# Minibinder design against an AsnC-family transcriptional regulator

The target was an AsnC-family transcriptional regulator from Hyphomicrobiales.

Target sequence: MDYGDSIDRNLVSILEENARLPASELARRVGLARSSVQERIGRLERRGVILGYRAIVRRAKDNNSISAYLFITASQRIVQRLFATLHAYPEILTADAISGPANILCRVHVGFLEDLEALIEELAQIEGIENVSYSVVLSNKFNRESSLAHSSAQ

Starting binder sequence: SPEIKAKVRLIEPDMAKVIAKAGDLEIIATATVYPSGEADMKVHYFDPDGEPRTEELTFQLPANATAEELEEGSLEEALAVFRRLLQ

The two are predicted to dock like this:
Amino acid sequence: MDYGDSIDRNLVSILEENARLPASELARRVGLARSSVQERIGRLERRGVILGYRAIVRRAKDNNSISAYLFITASQRIVQRLFATLHAYPEILTADAISGPANILCRVHVGFLEDLEALIEELAQIEGIENVSYSVVLSNKFNRESSLAHSSAQ
Amino acid sequence: SPEIKAKVRLIEPDMAKVIAKAGDLEIIATATVYPSGEADMKVHYFDPDGEPRTEELTFQLPANATAEELEEGSLEEALAVFRRLLQ
């Protein structure tokens, strides 16, 4: 087991679906006193099992933006330095080291298609990037990783 | 001094990105403006030892800044930071 007992795992599962549940409701669901639930949650936070909380918001760019995946080929010697550079690009939402012909996968959001073109040109000028290819997302069909989207769709 | 090459581009109506280069120094700066005209800027660069650094600062634009005001103000502020880093 990676952490805690079955109650701790249940608390984490419940919080992953709705972190705004009051401690009294959490307590009711797991059959403990509220103070015991608060203590367990505090311990999970201190131990680094619960890393944090954040709002998931609908923004104007999410409604009207273009999403794309970029496949970047770069020399292995510069890949770690390149991730620091990519982190500075607000258009880049995620960047993964991947296996295969390309070694970096980025998910990006831009406002317009010409913004995607400009981003690709900027990236291609970075020393050590050998190739940038891309696929535009035509539509999102589902996303199991977003708790707000899961709650709304269900 | 090496010639500074800089480019500014709007990413969102309230956000601009500036890339500036001269010699071995390159920065990527992002400015976000609020309706009040207050703006936050983050400036990313590598120091002489090759370590990634971020500087954060604030600056002021007119309230309800236009796209042109955001672009021009962001470029001006980013270049000011860039010149300090070149020294």
């Amino acid at each position: 087991m990676d952490y805690g007992d079955s109650i701790d795992r249940n608390l984490v599962s419940i919080l992953e679906e709705n972190a705004r549940l009051p401690a009294s409701e959490l307590a009711r669901r797991v059959g403990l006193a509220r103070s015991s639930v608060q203590e367990r949650i505090g311990r999970l936070e201190r131990r680094g099992v619960i890393l944090g909380y954040r709002a998931i918001v609908r923004r104007a760019k999410d409604n009207n933006s273009i999403s794309a995946y970029l496949f970047i080929t770069a020399s292995q010697r510069i890949v770690q330095r390149l991730f620091a550079t990519l982190h500075a690009y607000p258009e880049i939402l995620t960047a993964d080291a991947i296996s295969g012909p390309a070694n970096i996968l980025c998910r990006v959001h831009v406002g317009f298609l010409e913004d995607l073109e400009a981003l690709i040109e900027e990236l291609a000028q970075i020393e050590g990037i050998e190739n940038v290819s891309y696929s535009v997302v035509l539509s999102n069909k589902f996303n199991r990783e977003s708790s707000l989207a899961h709650s709304s769709a269900q | 001094s090496p010639e500074i090459k800089a480019k500014v581009r709007l990413i969102e109506p309230d956000m601009a990105k500036v890339i500036a280069k001269a010699g071995d120094l390159e920065i990527i700066a992002t400015a976000t403006v609020y309706p009040s005209g207050e703006a936050d800027m983050k400036v990313h660069y590598f120091d002489p030892d090759g370590e990634p650094r971020t500087e954060e600062l604030t600056f002021q634009l007119p309230a309800n800044a236009t796209a042109e005001e955001l672009e021009e103000g962001s470029l001006e502020e980013a270049l000011a930071v860039f010149r300090r880093l070149l020294q």

Nothing was measured at the bench: all structures and effects on binding were computed predictions.

## The binder's strands and helix

When it came to H44S, predicted binding stayed about where it was. On the binder's strand 4, H44 had rested against the target's A88, which the shorter serine only grazed. The histidine's contact therefore seemed to contribute little. The starting design remained the incumbent.

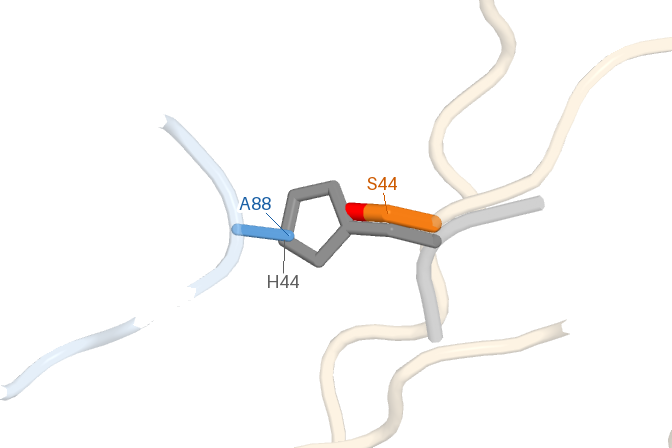
H44S beside the target's A88, with the old side chain in gray, the new one in orange and target residues in blue. In every panel, a dashed line is a polar contact in that particular model; the description keeps to bonds found in a majority of the models.

When K17R was applied, predicted binding went up. Like the lysine, this strand 2 arginine lay against the target's Y89 and formed salt bridges with its E91 and E122. Arginine spreads its charge over a broad, flat group, which may have served those carboxylates better. Elsewhere, the binder's R9 lost its salt bridge to the target's D115, and the binder's I19 eased away from the target's E122. This mutant became the incumbent.

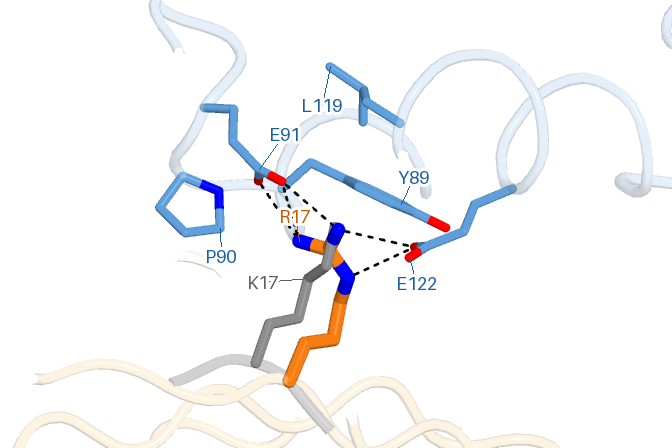
K17R with the target's Y89, P90, E91, L119 and E122.

With I19M+I28M in place, modelled binding fell. On strand 2, I19 had only brushed the target's Y89 and E122, whereas M19 settled against E122. On strand 3, M28 kept the isoleucine's contacts with the target's A88 and Y89. Flexible methionines may have fitted less firmly than branched isoleucines, but the contacts did not explain the drop or show which mutation caused it. Neither was kept.

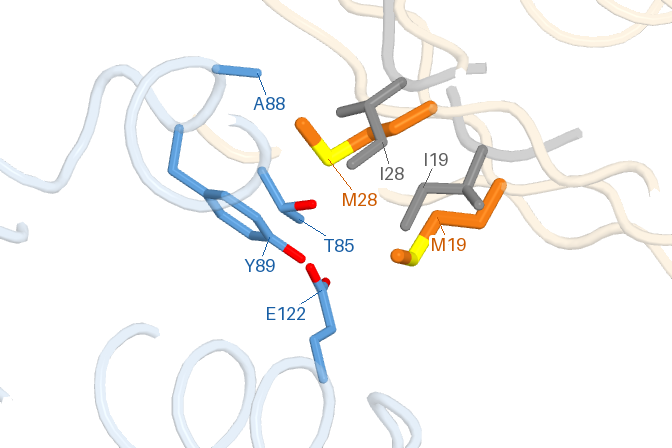
I19M+I28M with the target's T85, A88, Y89 and E122.

When E71M was put into the binder, predicted affinity held about steady. The position lay in the binder's helix, and neither glutamate nor methionine made a lasting contact with the target, which probably explained why losing the charge mattered so little. The incumbent stood.

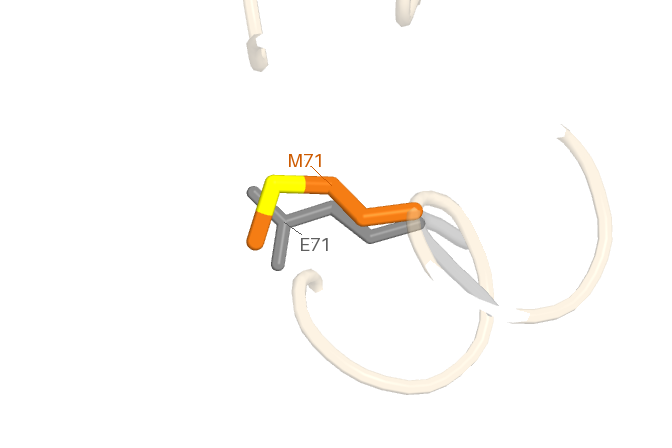
E71M, with no target residue close enough to be drawn.

P52D left expected affinity about level with the incumbent's. Aspartate leaned on the target's A84 from strand 5, as proline had, and the binder's H44 picked up a contact with the target's T85. This light touch on an alanine apparently did not depend on the proline ring. The mutation was not carried forward.

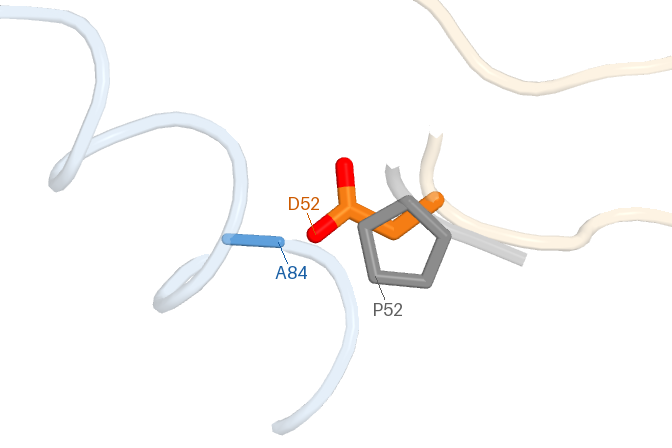
P52D beside the target's A84.

## Around the target's Y89–E91 loop

In the case of R17S, predicted binding got far worse. Arginine had lain along the target's Y89 and paired with its E91 and E122, and the mutant could not be placed on the target with confidence. Serine is short and uncharged, so it presumably could neither cover the ring nor reach the acids. R17 stayed.

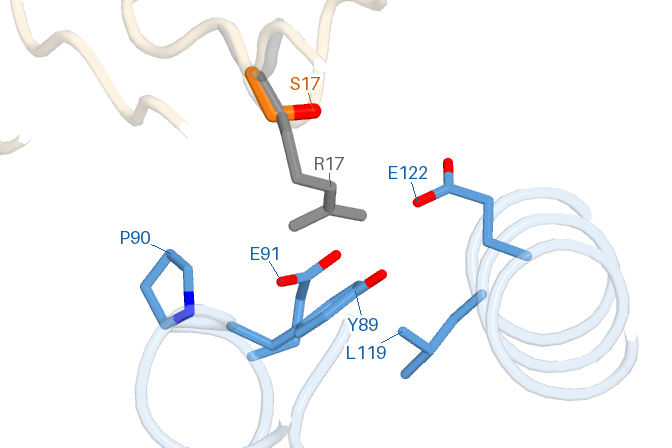
R17S laid onto the earlier design's pose, with the target's Y89, P90, E91, L119 and E122.

Applying T30Y sent computed binding sharply down. The threonine on strand 3 had sat against the target's P90, and with tyrosine no reliable bound arrangement emerged. A large aromatic ring probably did not fit where the binder's sheet came so close to the target's loop. T30 was retained.

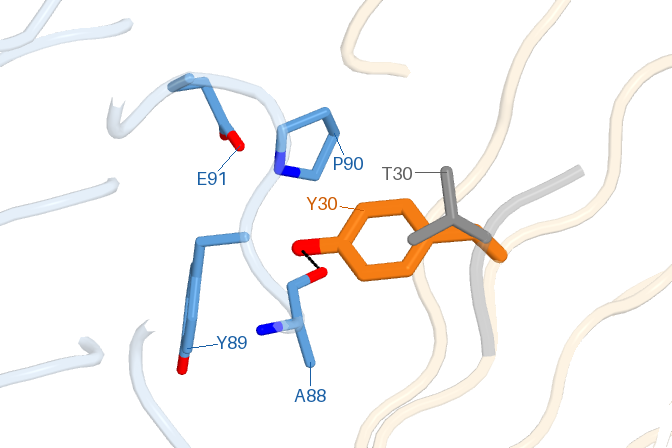
T30Y with the target's A88, Y89, P90 and E91.

With R9H+M15V in place, predicted binding fell steeply. From strand 1, R9 had formed salt bridges with the target's E91 and E122 and touched its A118, while M15 on strand 2 had covered the target's P90. The mutant's position on the target was uncertain. Histidine lacks arginine's reach and dependable charge, and valine is shorter than methionine, so either could have been responsible. Both were discarded.

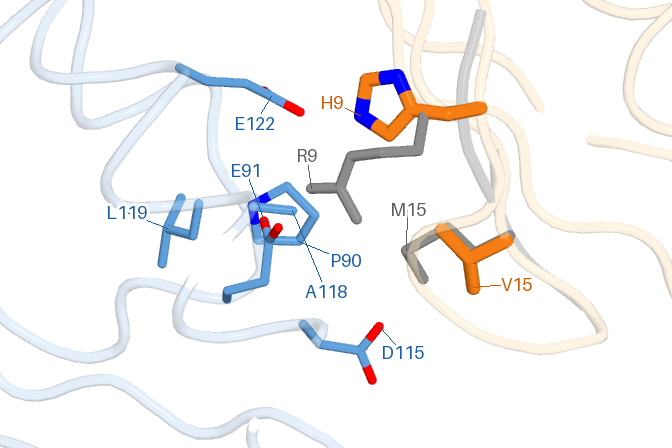
R9H+M15V laid onto the earlier design's pose, with the target's P90, E91, D115, A118, L119 and E122.

When I11P+E12K went into the binder, modelled affinity dropped a long way. On strand 1, I11 had contacted the target's P90 and E91, but proline reached only E91. E12 had formed a salt bridge with the target's K61, whereas K12 merely skimmed the target's H109. The binder's I19 regained its contact with the target's E122. Proline may have distorted the strand, and lysine may have been repelled by K61, but their effects could not be separated. The incumbent was unchanged.

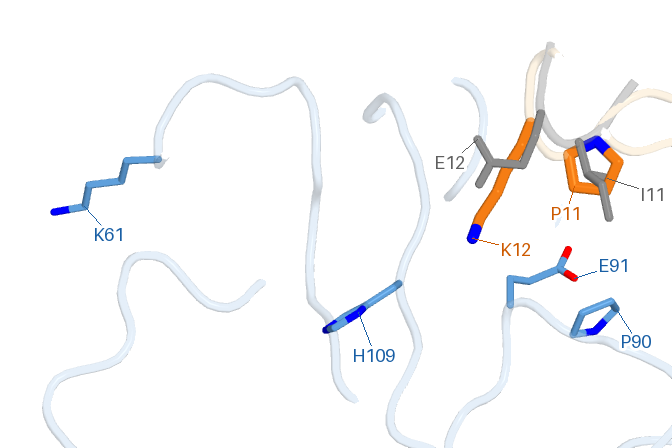
I11P+E12K with the target's K61, P90, E91 and H109.

R17V+F46V left predicted affinity far below the incumbent's. R17 had engaged the target's Y89, E91 and E122, and F46 on strand 4 had lain against the target's R81 and A84. With valine at both positions, no convincing complex was obtained. Losing the long cation could have been enough, judging from R17S, so this mutant said little about F46 itself. It was set aside.

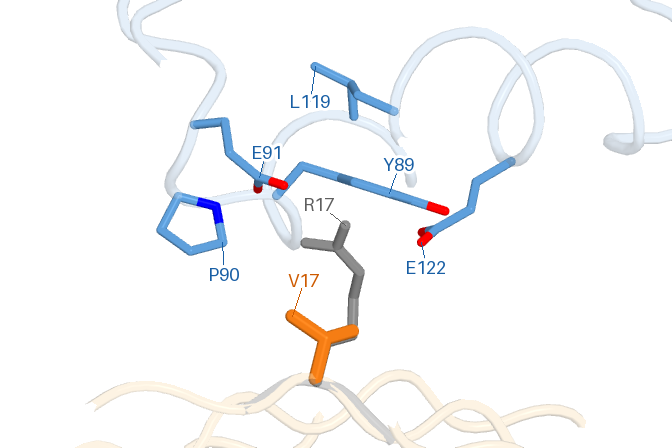
R17V, from R17V+F46V, laid onto the earlier design's pose, with the target's Y89, P90, E91, L119 and E122.

As for I11H, predicted binding got much worse. Isoleucine had nestled against the target's P90 and E91, and the histidine mutant had no trustworthy placement. A polar, flat ring was probably a poor substitute for a branched aliphatic side chain that suits both a β-strand and a proline surface. The result also made I11P a plausible contributor to the earlier loss. I11 stayed.

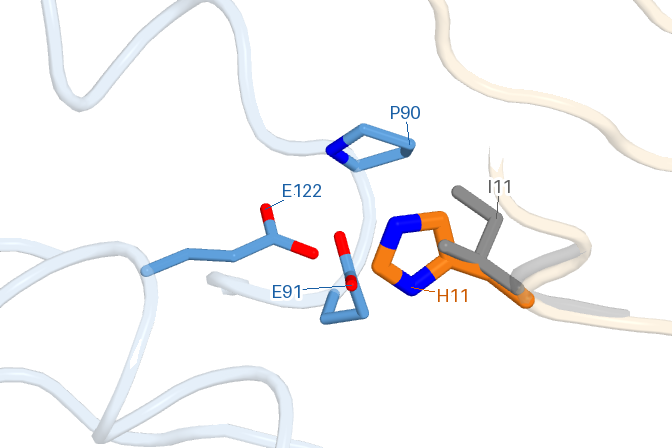
I11H laid onto the earlier design's pose, with the target's P90, E91 and E122.

## Along the target's R81–A88 helix

When H44R was applied, expected binding went down. Arginine kept the histidine's contact with the target's A88, and also lay against the target's H87 and hydrogen-bonded to it. The added contacts did not account for the loss. One possibility was that holding a charged, flexible side chain on this largely nonpolar patch cost more than the hydrogen bond returned. The mutation was dropped.

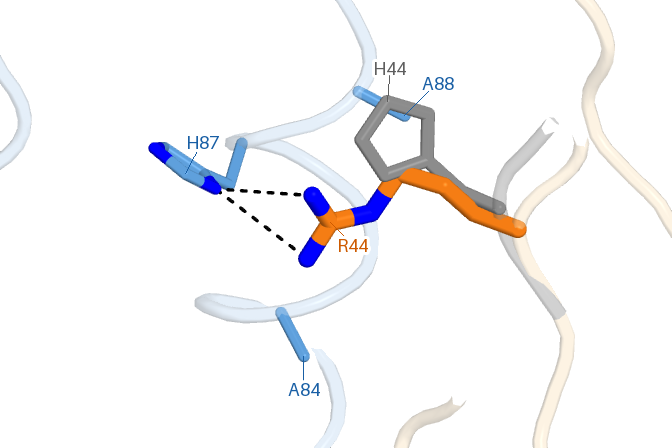
H44R with the target's A84, H87 and A88.

With I28V in place, modelled binding fell. Valine touched the target's A88 and Y89 just as isoleucine had, but it is one carbon smaller and probably filled the space less completely. Together with the earlier methionine mutant, this suggested a preference for isoleucine's particular size and shape. I28 was kept.

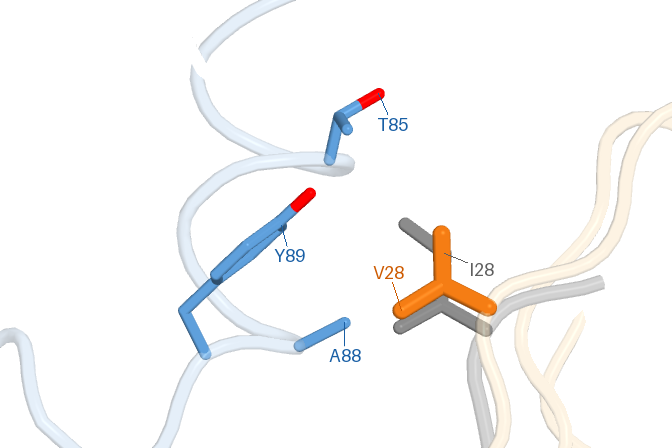
I28V with the target's T85, A88 and Y89.

When H44F was put into the binder, predicted affinity rose. Where histidine had rested on the target's A88, phenylalanine spread across its A84, T85 and A88. These small side chains offer a shallow, methyl-rich surface that a nonpolar ring could cover well, which would also explain why serine and arginine had brought no gain. The mutant, carrying K17R+H44F, became the incumbent.

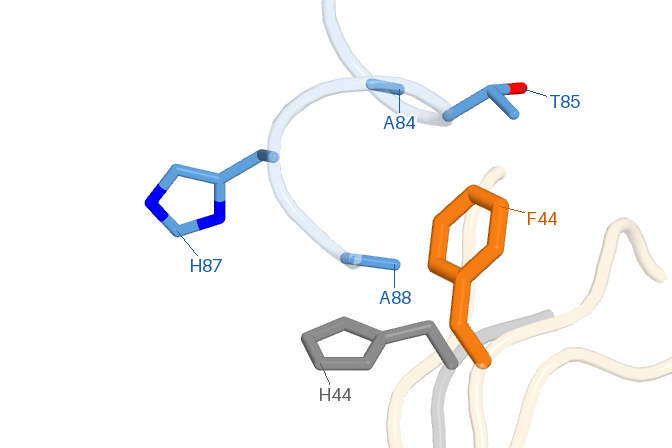
H44F with the target's A84, T85, H87 and A88.

I28V+F46Q greatly diminished computed affinity relative to the new incumbent. I28 had met the target's A88 and Y89, and F46 its R81 and A84, but the mutant could not be positioned reliably. I28V alone had done less harm, which pointed toward the polar glutamine or the combination, although that comparison predated H44F. Neither mutation was adopted.

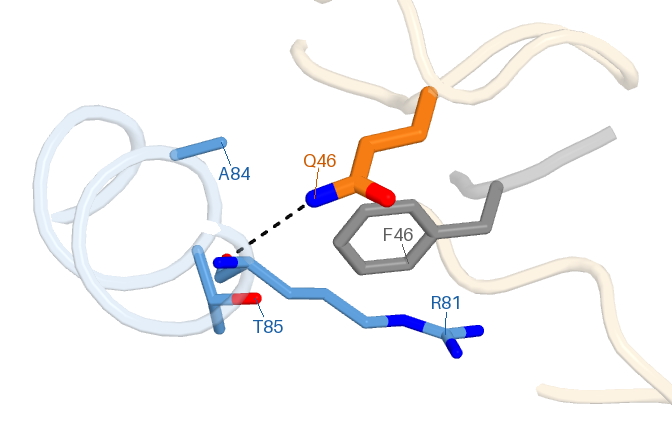
F46Q, from I28V+F46Q, with the target's R81, A84 and T85.

When it came to F46T, predicted binding got far worse. The phenylalanine's ring had lain against the target's R81 and A84, and with threonine the bound arrangement was left in doubt. This mutant isolated the position and agreed with the valine and glutamine mutants. A broad nonpolar face seemed to be needed to cover the alanine and the long side chain of the arginine. F46 stayed.

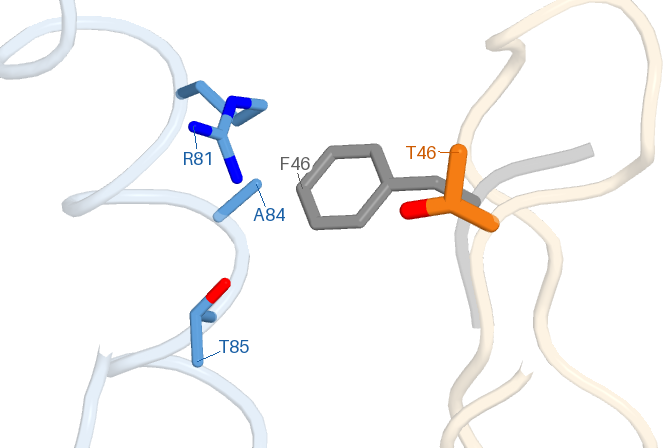
F46T with the target's R81, A84 and T85.

## Strands 1 and 3

Applying E12G+Y34R made predicted binding go up. Glycine gave up the contact and salt bridge that E12 had made from strand 1 with the target's K61. At position 34 on strand 3, neither tyrosine nor arginine touched the target consistently. The contacts did not explain the gain, and neither mutation could be credited alone, but the salt bridge to K61 was evidently dispensable in this pairing. Both mutations entered the incumbent.

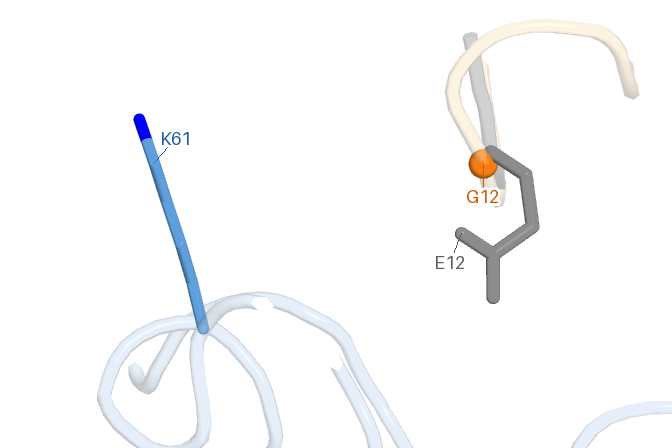
E12G, from E12G+Y34R, beside the target's K61.

With L25Q in place, expected binding stayed about level. Neither leucine nor glutamine at this strand 3 position had any persistent contact with the target, so the added polarity probably had little bearing on the interface. The incumbent was retained.

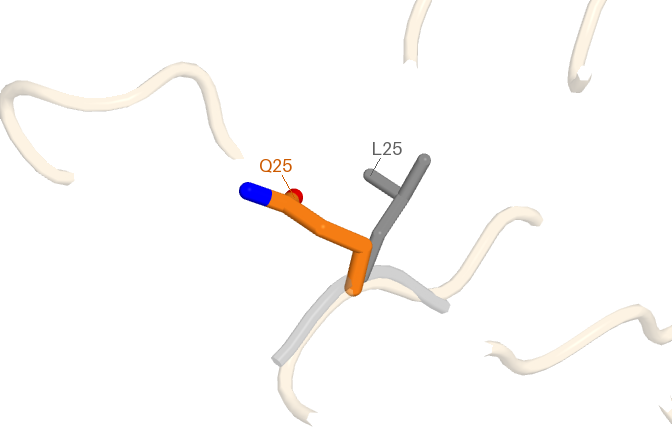
L25Q, with no target residue close enough to be drawn.

## The final design

The best design carried E12G+K17R+Y34R+H44F and was predicted to bind far better than the starting design. Its interface was modelled with confidence, and the salt bridge from the binder's R9 to the target's D115 was present again.

Final binder sequence: SPEIKAKVRLIGPDMARVIAKAGDLEIIATATVRPSGEADMKVFYFDPDGEPRTEELTFQLPANATAEELEEGSLEEALAVFRRLLQ

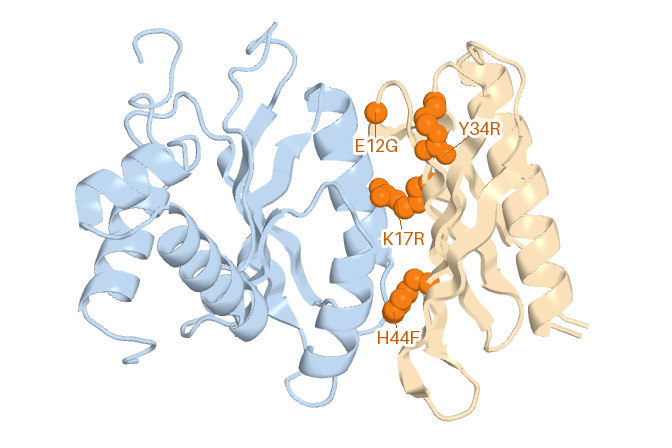
The whole final complex, with the target in pale blue, the binder in pale orange and side chains that differ from the start as orange spheres.

## What the target wants from a binder

The predictions favored long, positively charged side chains facing the target's acidic E91, D115 and E122. At binder position 17, arginine did better than lysine and far better than serine. The binder's R9 served the same patch, although it was only ever changed together with M15.

Around the target's A88, Y89 and P90, the predictions favored close, mostly nonpolar packing: isoleucine at binder positions 11 and 28, and the compact threonine at 30, with M15 also covering the proline. Along the target's R81, A84, T85 and A88, they favored phenylalanine at binder positions 44 and 46. Binder positions 25, 52 and 71 tolerated the substitutions tried, and G12 and R34 were supported only as a pair.

The changes to avoid, according to the predictions, were a short neutral residue at binder position 17, histidine and probably proline at 11, a smaller side chain at 28, a bulky ring at 30, arginine at 44 and loss of the ring at 46. An added hydrogen bond or a retained salt bridge was not enough to mark the better design, and side chains whose size and polarity matched the target's surface appeared to matter more.